# Side-chain substitutions in a minibinder against a WD40 domain

The starting design was a 92-residue minibinder modelled against an anaphase-promoting complex subunit 4 WD40 domain-containing protein from Myxococcia.

Target sequence: MLCGLLAYCISNTAKVQDMTRHSGGSMSLRGAFLSEDTTLFAGKDVWRMTYSPDQKYITMVINAYKHDSSIALFDAKTGRHIRSFEQEGLFDVEFRSDSQAMIGISSKKSVMWDVNNKKVLLTLHNVESGESPSAIRFSPSGAELAVINTNGILRLWTCP

Starting binder: MSLTRSELEELFFEVIYELDEADPDISPKELARRAKERIDAEFEARGLPKAFEAVPAGSAKAEPPEDPSPFAGNFEEVQAYRLTPEADAALQ

Predicted starting complex, target first:
Amino acid sequence: MLCGLLAYCISNTAKVQDMTRHSGGSMSLRGAFLSEDTTLFAGKDVWRMTYSPDQKYITMVINAYKHDSSIALFDAKTGRHIRSFEQEGLFDVEFRSDSQAMIGISSKKSVMWDVNNKKVLLTLHNVESGESPSAIRFSPSGAELAVINTNGILRLWTCP
Amino acid sequence: MSLTRSELEELFFEVIYELDEADPDISPKELARRAKERIDAEFEARGLPKAFEAVPAGSAKAEPPEDPSPFAGNFEEVQAYRLTPEADAALQ
């Protein structure tokens, strides 16, 4: 029932790009997730479906790259929408290994969210001309953030 | 022998991942130094120009949360590298 419901929602309300794995094994699930809240998808593009590391959550980027983009967070077992995190210019999401924080990666600025209460934990500003992230990853320990920018600058941040 | 920008990005993350897994207590500066060394070595092995030059830390900004938190960490830029113009021109 839950898998059929997401397929129904996708076929009637939104486009979902198949997130076939190119960069790693965390992107193995395709088209099986369901949500009963069809208003999230009405007339919108859905991008970057990802499980959290603890597999309790699924995230999707809604209207990627746009002024009204958001991260939609779902309970992975039930498919119910939990909350959304509004952030302009989103195109990717990276979870911390404990699944309690995630970075919304954006052409404007990247924001680390507390998954449980929707509070901002950190904002990374793109201060140099032409500096926009192409990818951000936590190290496995969670002690570092590695940032690769489109202008050829690589940055390493420490996360105590 | 060529290398794409996407392959460089994957290599950088793989190197960071491997170094951190091998030594979770590695200092962030040593991690950055070893990561640069491994990437420069890969460029040399492929006959490509030197990959990176150092960029002074502090050219990017992290903004702390608006609400105080006893568990909010201090995020600090450890190191930045810039792709050399020669290496950038050599990538596909």

The binder's first helix lay across a largely nonpolar patch around target Ala146, Ile148 and Leu154. Its second strand paired with the target backbone from Gly152 to Thr158, and a long loop ran beside target residues Leu121 to His125. Below, all residues numbered above 92 belong to the target. Every structure and outcome reflects a computational prediction rather than a laboratory measurement.

## Trial 1: Phe13Val

Phe13, in the first helix, rested against target Ala135, Ile136, Arg137, Ala146 and Ile148. With valine there, the design underperformed the starting baseline in silico. It could not be placed reliably on the target, perhaps because valine was too small to cover this patch.

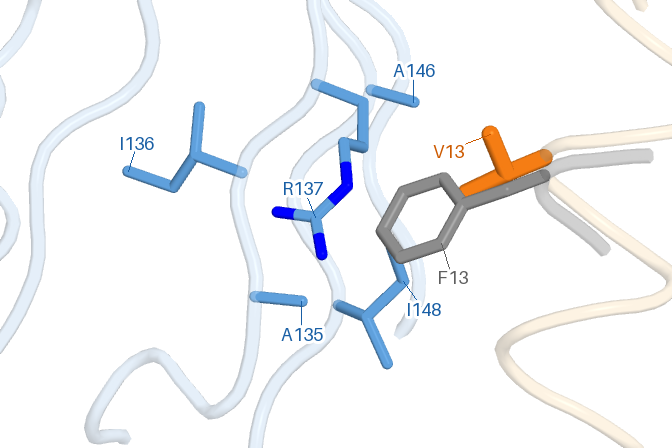
Phe13Val, with the old side chain gray, the new one orange, and target residues including Ala135, Arg137 and Ile148 blue. Only one of the repeated predictions is pictured each time, with dashes for its possible hydrogen bonds; a bond that most other predictions lack is treated as absent in the text.

## Trial 2: Glu77Gln

Glu77, in the second strand, formed a salt bridge with target Arg155 and touched Trp157. Glutamine left computed binding about level, and the baseline stood. The amide hydrogen-bonded to Arg155 and still met Trp157, suggesting that the charge was dispensable.

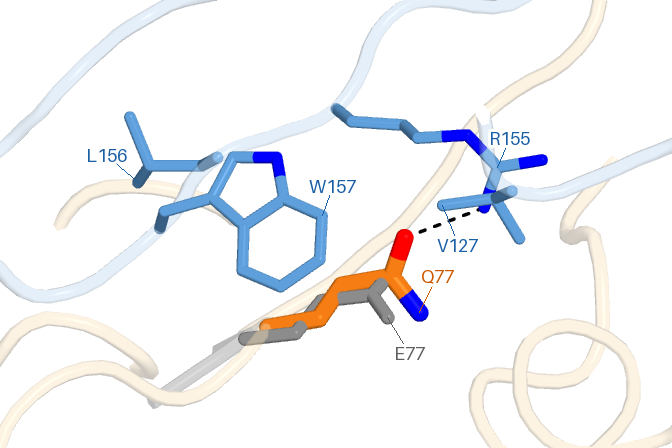
Glu77Gln beside target Arg155 and Trp157.

## Trial 3: Ile16Val

Ile16, in the first helix, only grazed target Ser139 and Leu156. Valine was comparable by the score and was not adopted. It remained lightly in touch with Ser139, so the missing carbon had probably contributed little.

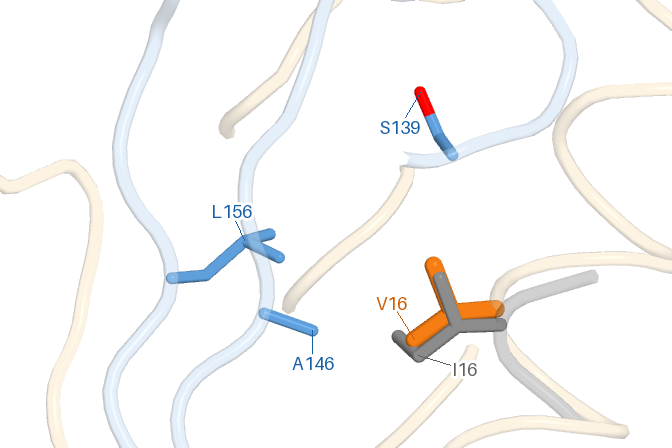
Ile16Val near target Ser139, Ala146 and Leu156.

## Trial 4: Ser59Tyr

Loop residue Ser59 hydrogen-bonded to target Arg155. Substituting tyrosine was predicted to destabilize the complex. No dependable binding arrangement emerged, so crowding by the large ring remained only a possible explanation.

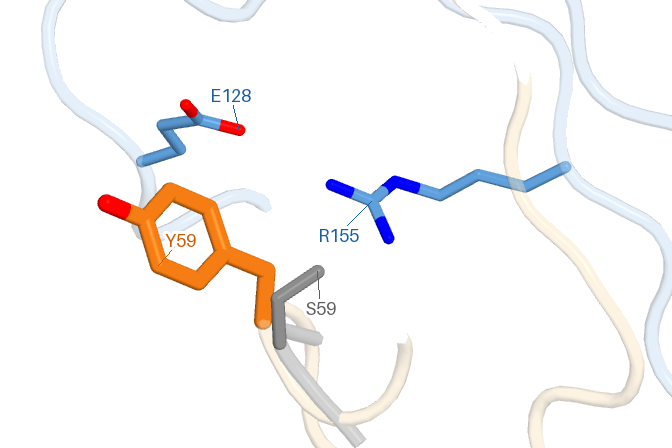
Ser59Tyr with target Glu128 and Arg155.

## Trial 5: Asp20Ile

Asp20, in the first helix, met target Ser139 and Pro140 and hydrogen-bonded to Ser141, but lay near the similarly charged Glu144. Isoleucine made no appreciable difference in silico and was not kept. It merely brushed Ser139 and Glu144; relief from repulsion may have offset the lost hydrogen bonds.

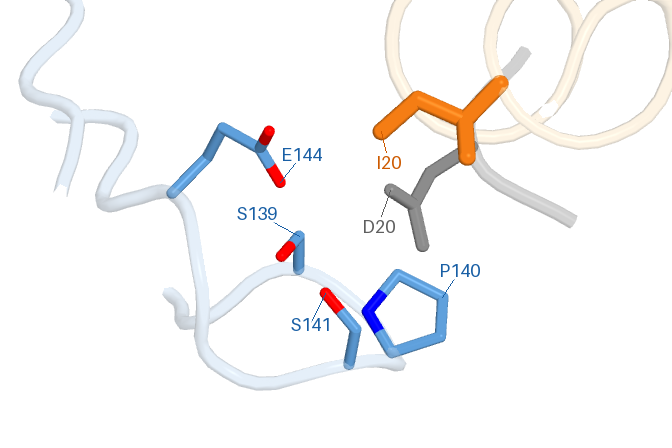
Asp20Ile beside target Ser139, Pro140, Ser141 and Glu144.

## Trial 6: Gln79Ser

Gln79, in the second strand, paired with target Leu156 through its backbone. With serine, the modelled interface held steady, leaving the baseline unchanged. The hydrogen bond persisted, presumably because it did not depend on the side chain.

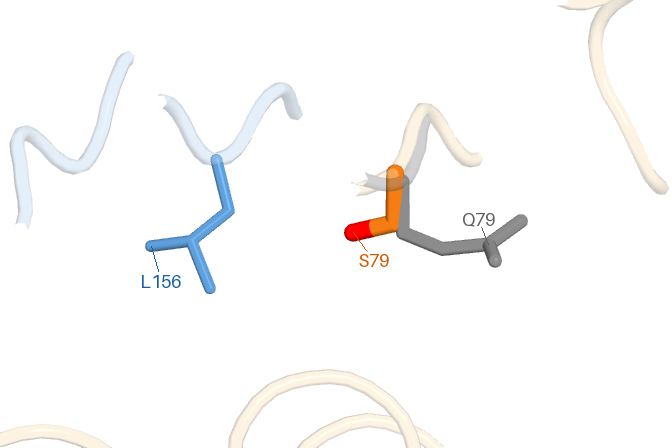
Gln79Ser opposite target Leu156.

## Trial 7: Pro28Gly

Pro28, in the second helix, leaned on target Thr158. Computed binding went up with glycine, and this variant became the baseline.

Gly28 scarcely reached the target, but binder Ile16, Asp20 and Tyr81 gained packing against Leu156, Ser141 and Leu154, respectively, while Ala80 and Arg82 lost some. Removing the rigid ring may have let the binder settle more favorably.

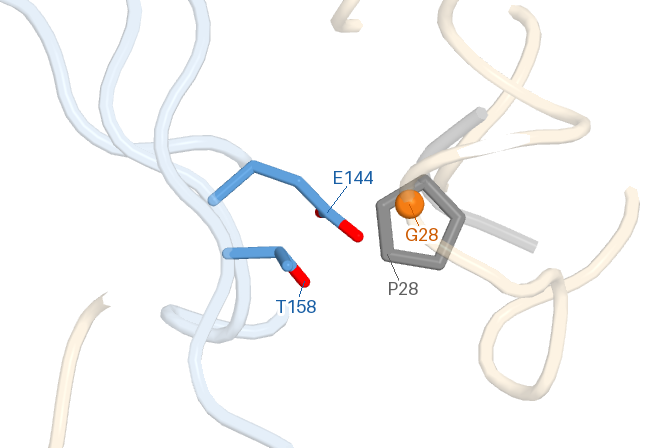
Pro28Gly near target Glu144 and Thr158.

## Trial 8: Ala60Leu

Loop residue Ala60 sat against target Arg155 and Trp157. The leucine variant was inferior by the score. Leucine reached Leu124, Asn126 and Val147, and its loop neighbors found new partners, but binder Ile16 and Tyr81 lost their recently gained packing. Accommodating the larger side chain apparently had costs elsewhere.

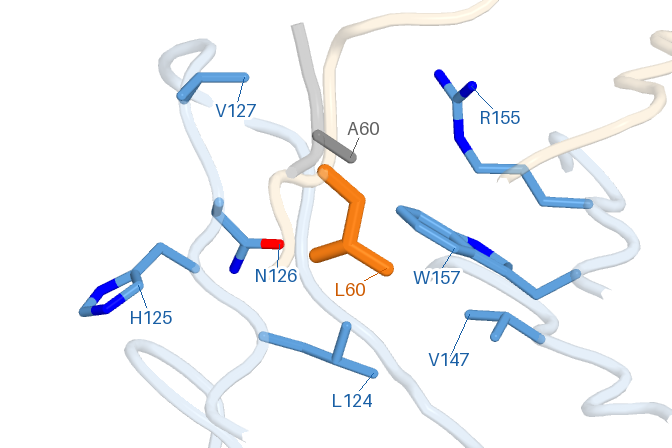
Ala60Leu among target Leu124, Asn126, Val147, Arg155 and Trp157.

## Trial 9: Phe75Lys

Phe75, just before the second strand, nestled among target Leu122, Glu144, Leu145, Trp157, Thr158 and Cys159. The modelled interface deteriorated when lysine replaced it. Lysine only skimmed Trp157, and binder Lys61 and Glu76 lost backbone hydrogen bonds to the target. A flexible, charged chain probably suited this mostly nonpolar pocket poorly.

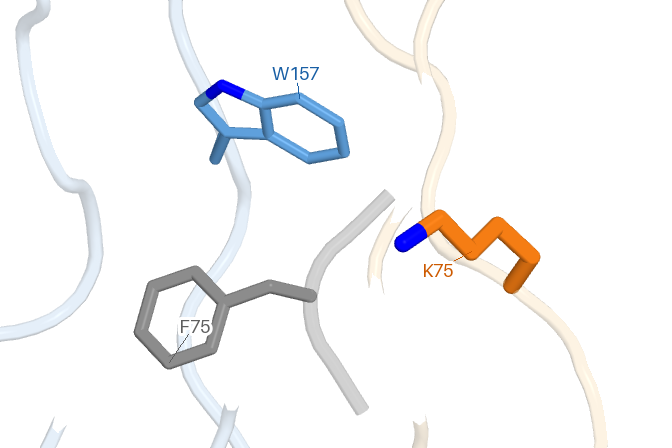
Phe75Lys near target Trp157, with the old binder superimposed on the new pose.

## Trial 10: Phe75Tyr and Gln79Lys

Tyrosine replaced the pocket-filling Phe75, and lysine replaced Gln79, the backbone partner of target Leu156. Together they roughly matched the baseline in silico and were not carried forward.

Tyr75 kept most of the pocket contacts and hydrogen-bonded to the backbone of Gly142, while Lys79 preserved the strand pairing. The pocket seemed to tolerate another aromatic ring, although neither substitution was tested alone.

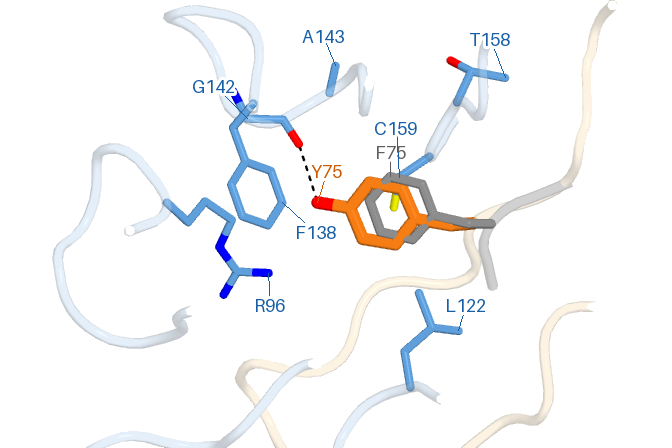
Phe75Tyr among target Leu122, Gly142, Thr158 and Cys159.

## Trial 11: Phe12Arg and Lys61Glu

Phe12, in the first helix, covered target Ala146, Ile148 and Leu154, while loop residue Lys61 made a backbone hydrogen bond with His125. Computed binding went down with the double substitution.

Arg12 lost Ala146 but bonded to the backbone of Gly152, and Glu61 retained the His125 bond. Placing charge on a nonpolar patch was a plausible cause, but the two effects could not be separated.

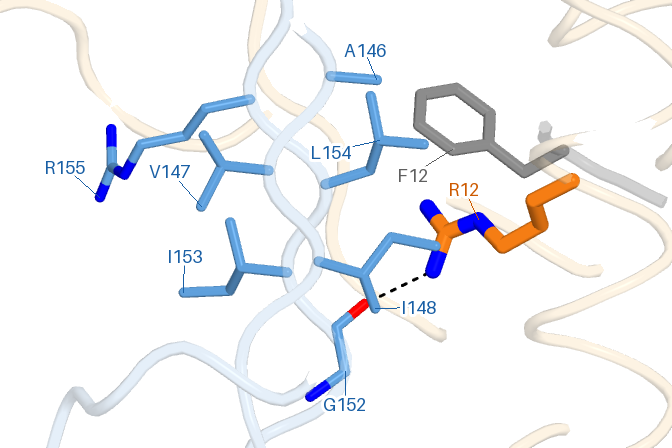
Phe12Arg against target Ala146, Ile148, Gly152 and Leu154.

## Trial 12: Leu8Phe

Leu8, in the first helix, had no consistent contact with the target. The phenylalanine variant outperformed the baseline in silico and replaced it, carrying Pro28Gly along.

The ring reached target Leu154, which binder Phe52 no longer covered, and Arg82 regained contact with Ile153. The larger side chain probably extended the helix's nonpolar face.

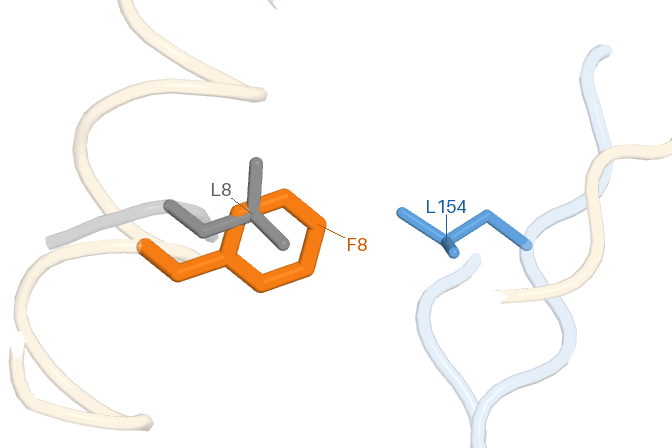
Leu8Phe beside target Leu154.

## Trial 13: Asn74Tyr

Loop residue Asn74 lay at the fringe of target Thr158, Cys159 and Pro160. Tyrosine proved inferior by the score. It touched the same residues just as lightly, and the small contact changes elsewhere did not explain the result.

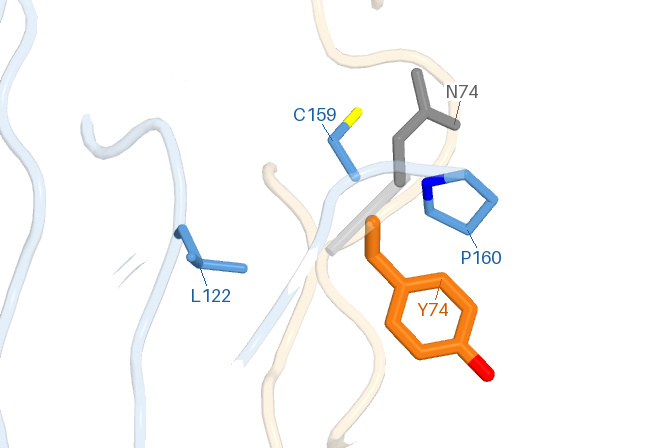
Asn74Tyr near target Leu122, Cys159 and Pro160.

## Trial 14: Phe75Lys and Glu77Leu

In the baseline, Phe75 occupied its pocket and Glu77 formed the salt bridge with target Arg155. Replacing both was predicted to destabilize the complex severely.

Neither new side chain made more than glancing contact, and binder Arg82 lost its salt bridge with Glu128. The drop exceeded that for Phe75Lys alone, suggesting an added cost of depriving Arg155 of a polar partner, although the baselines differed.

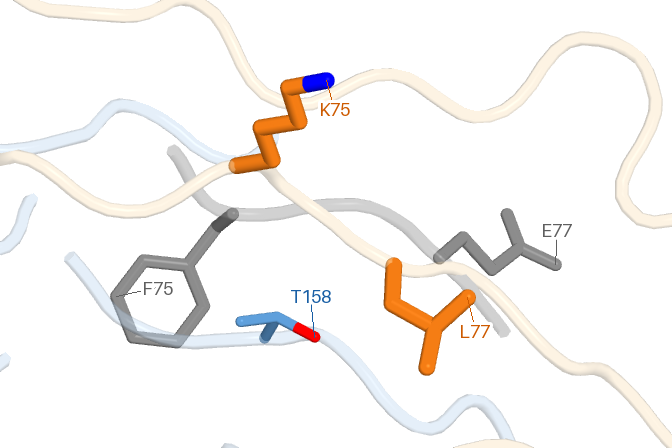
Phe75Lys and Glu77Leu with target Thr158, the old binder overlaid on the new pose.

## Trial 15: Val55Ile and Pro64Leu

Neither Val55 nor Pro64, both loop residues, engaged the target persistently. With isoleucine and leucine in their places, the modelled interface improved, and both substitutions joined the baseline.

Ile55 lay against target Ile153, Leu64 brushed Leu121 and Leu122, and the backbone of binder Phe71 gained a hydrogen bond to Arg96. Ser59 and Ala60 lost their contacts with Arg155. Added nonpolar contact or a reshaped loop might have helped, but neither substitution could be credited alone.

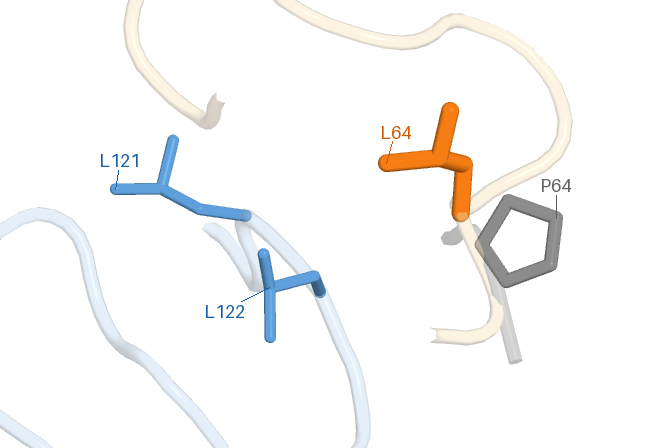
Pro64Leu beside target Leu121 and Leu122.

## Trial 16: Gly28Pro

Gly28 made only faint contact with target Glu144, Leu156 and Thr158. When the original proline was restored, the design underperformed in silico.

Proline again pressed on Thr158, while the binder's loop lost contacts with Arg96, Leu121 and Leu122. As in trial 7, glycine was preferred, possibly because this position influenced how the whole binder sat.

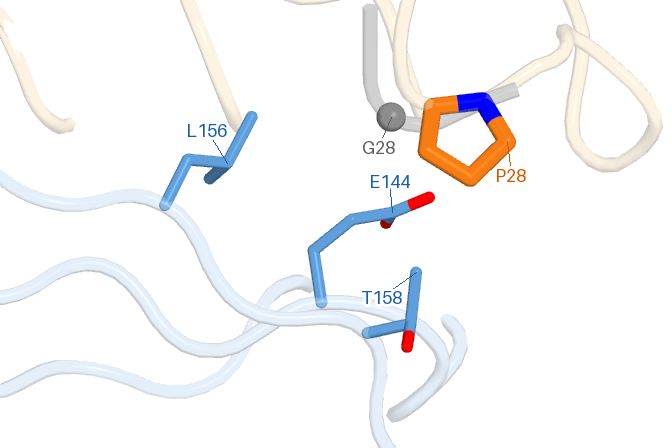
Gly28Pro with target Glu144, Leu156 and Thr158.

## Trial 17: Ala32Arg

Ala32, in the second helix, just reached target Leu156. Computed binding fell with arginine, and the baseline was retained.

Arg32 formed a salt bridge with Glu144 and lay against Leu156, while binder Val78 lost its packing there. Disturbing the strand's fit may have cost more than the ion pair supplied.

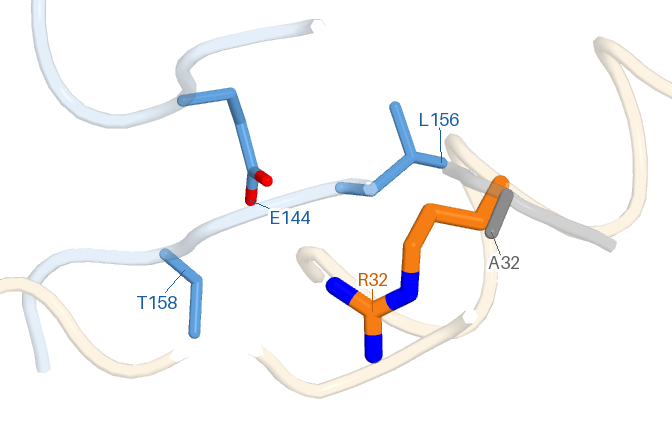
Ala32Arg near target Glu144, Leu156 and Thr158.

## The resulting design and its lessons

The best design came from trial 15 and combined Leu8Phe, Pro28Gly, Val55Ile and Pro64Leu. It was far superior to the start by the score, and its interface was predicted with confidence.

Final binder: MSLTRSEFEELFFEVIYELDEADPDISGKELARRAKERIDAEFEARGLPKAFEAIPAGSAKAELPEDPSPFAGNFEEVQAYRLTPEADAALQ

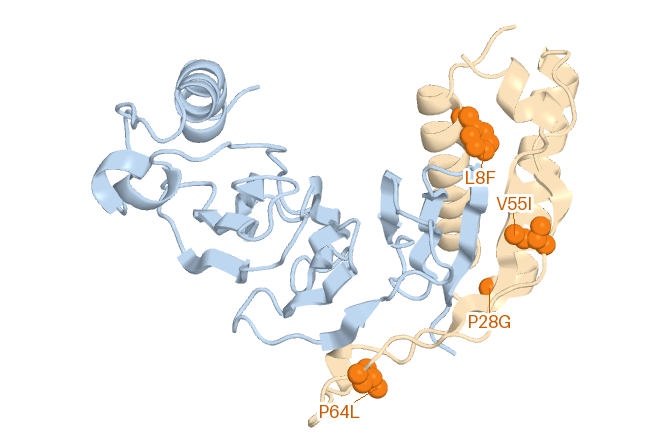
The final complex, with the target pale blue, the binder pale orange, and side chains that differ from the start as orange spheres.

The predictions favored aromatic side chains at binder positions 8, 12 and 13, covering the patch around target Ile148 and Leu154, and at position 75, in the pocket beside Leu122 and Trp157. Backbone pairing through positions 76, 78, 79, 81 and 83 held the second strand, with side-chain freedom at 79 and either glutamate or glutamine at 77 facing target Arg155. Glycine was preferred to proline at 28, and isoleucine at 55 with leucine at 64 was favored as a pair.

The models argued against shrinking Phe13, introducing charge at 75 or possibly 12, and placing the tested bulky residues at 32, 59, 60 and 74. A new contact was no guarantee of better predicted binding, particularly when established packing was lost elsewhere.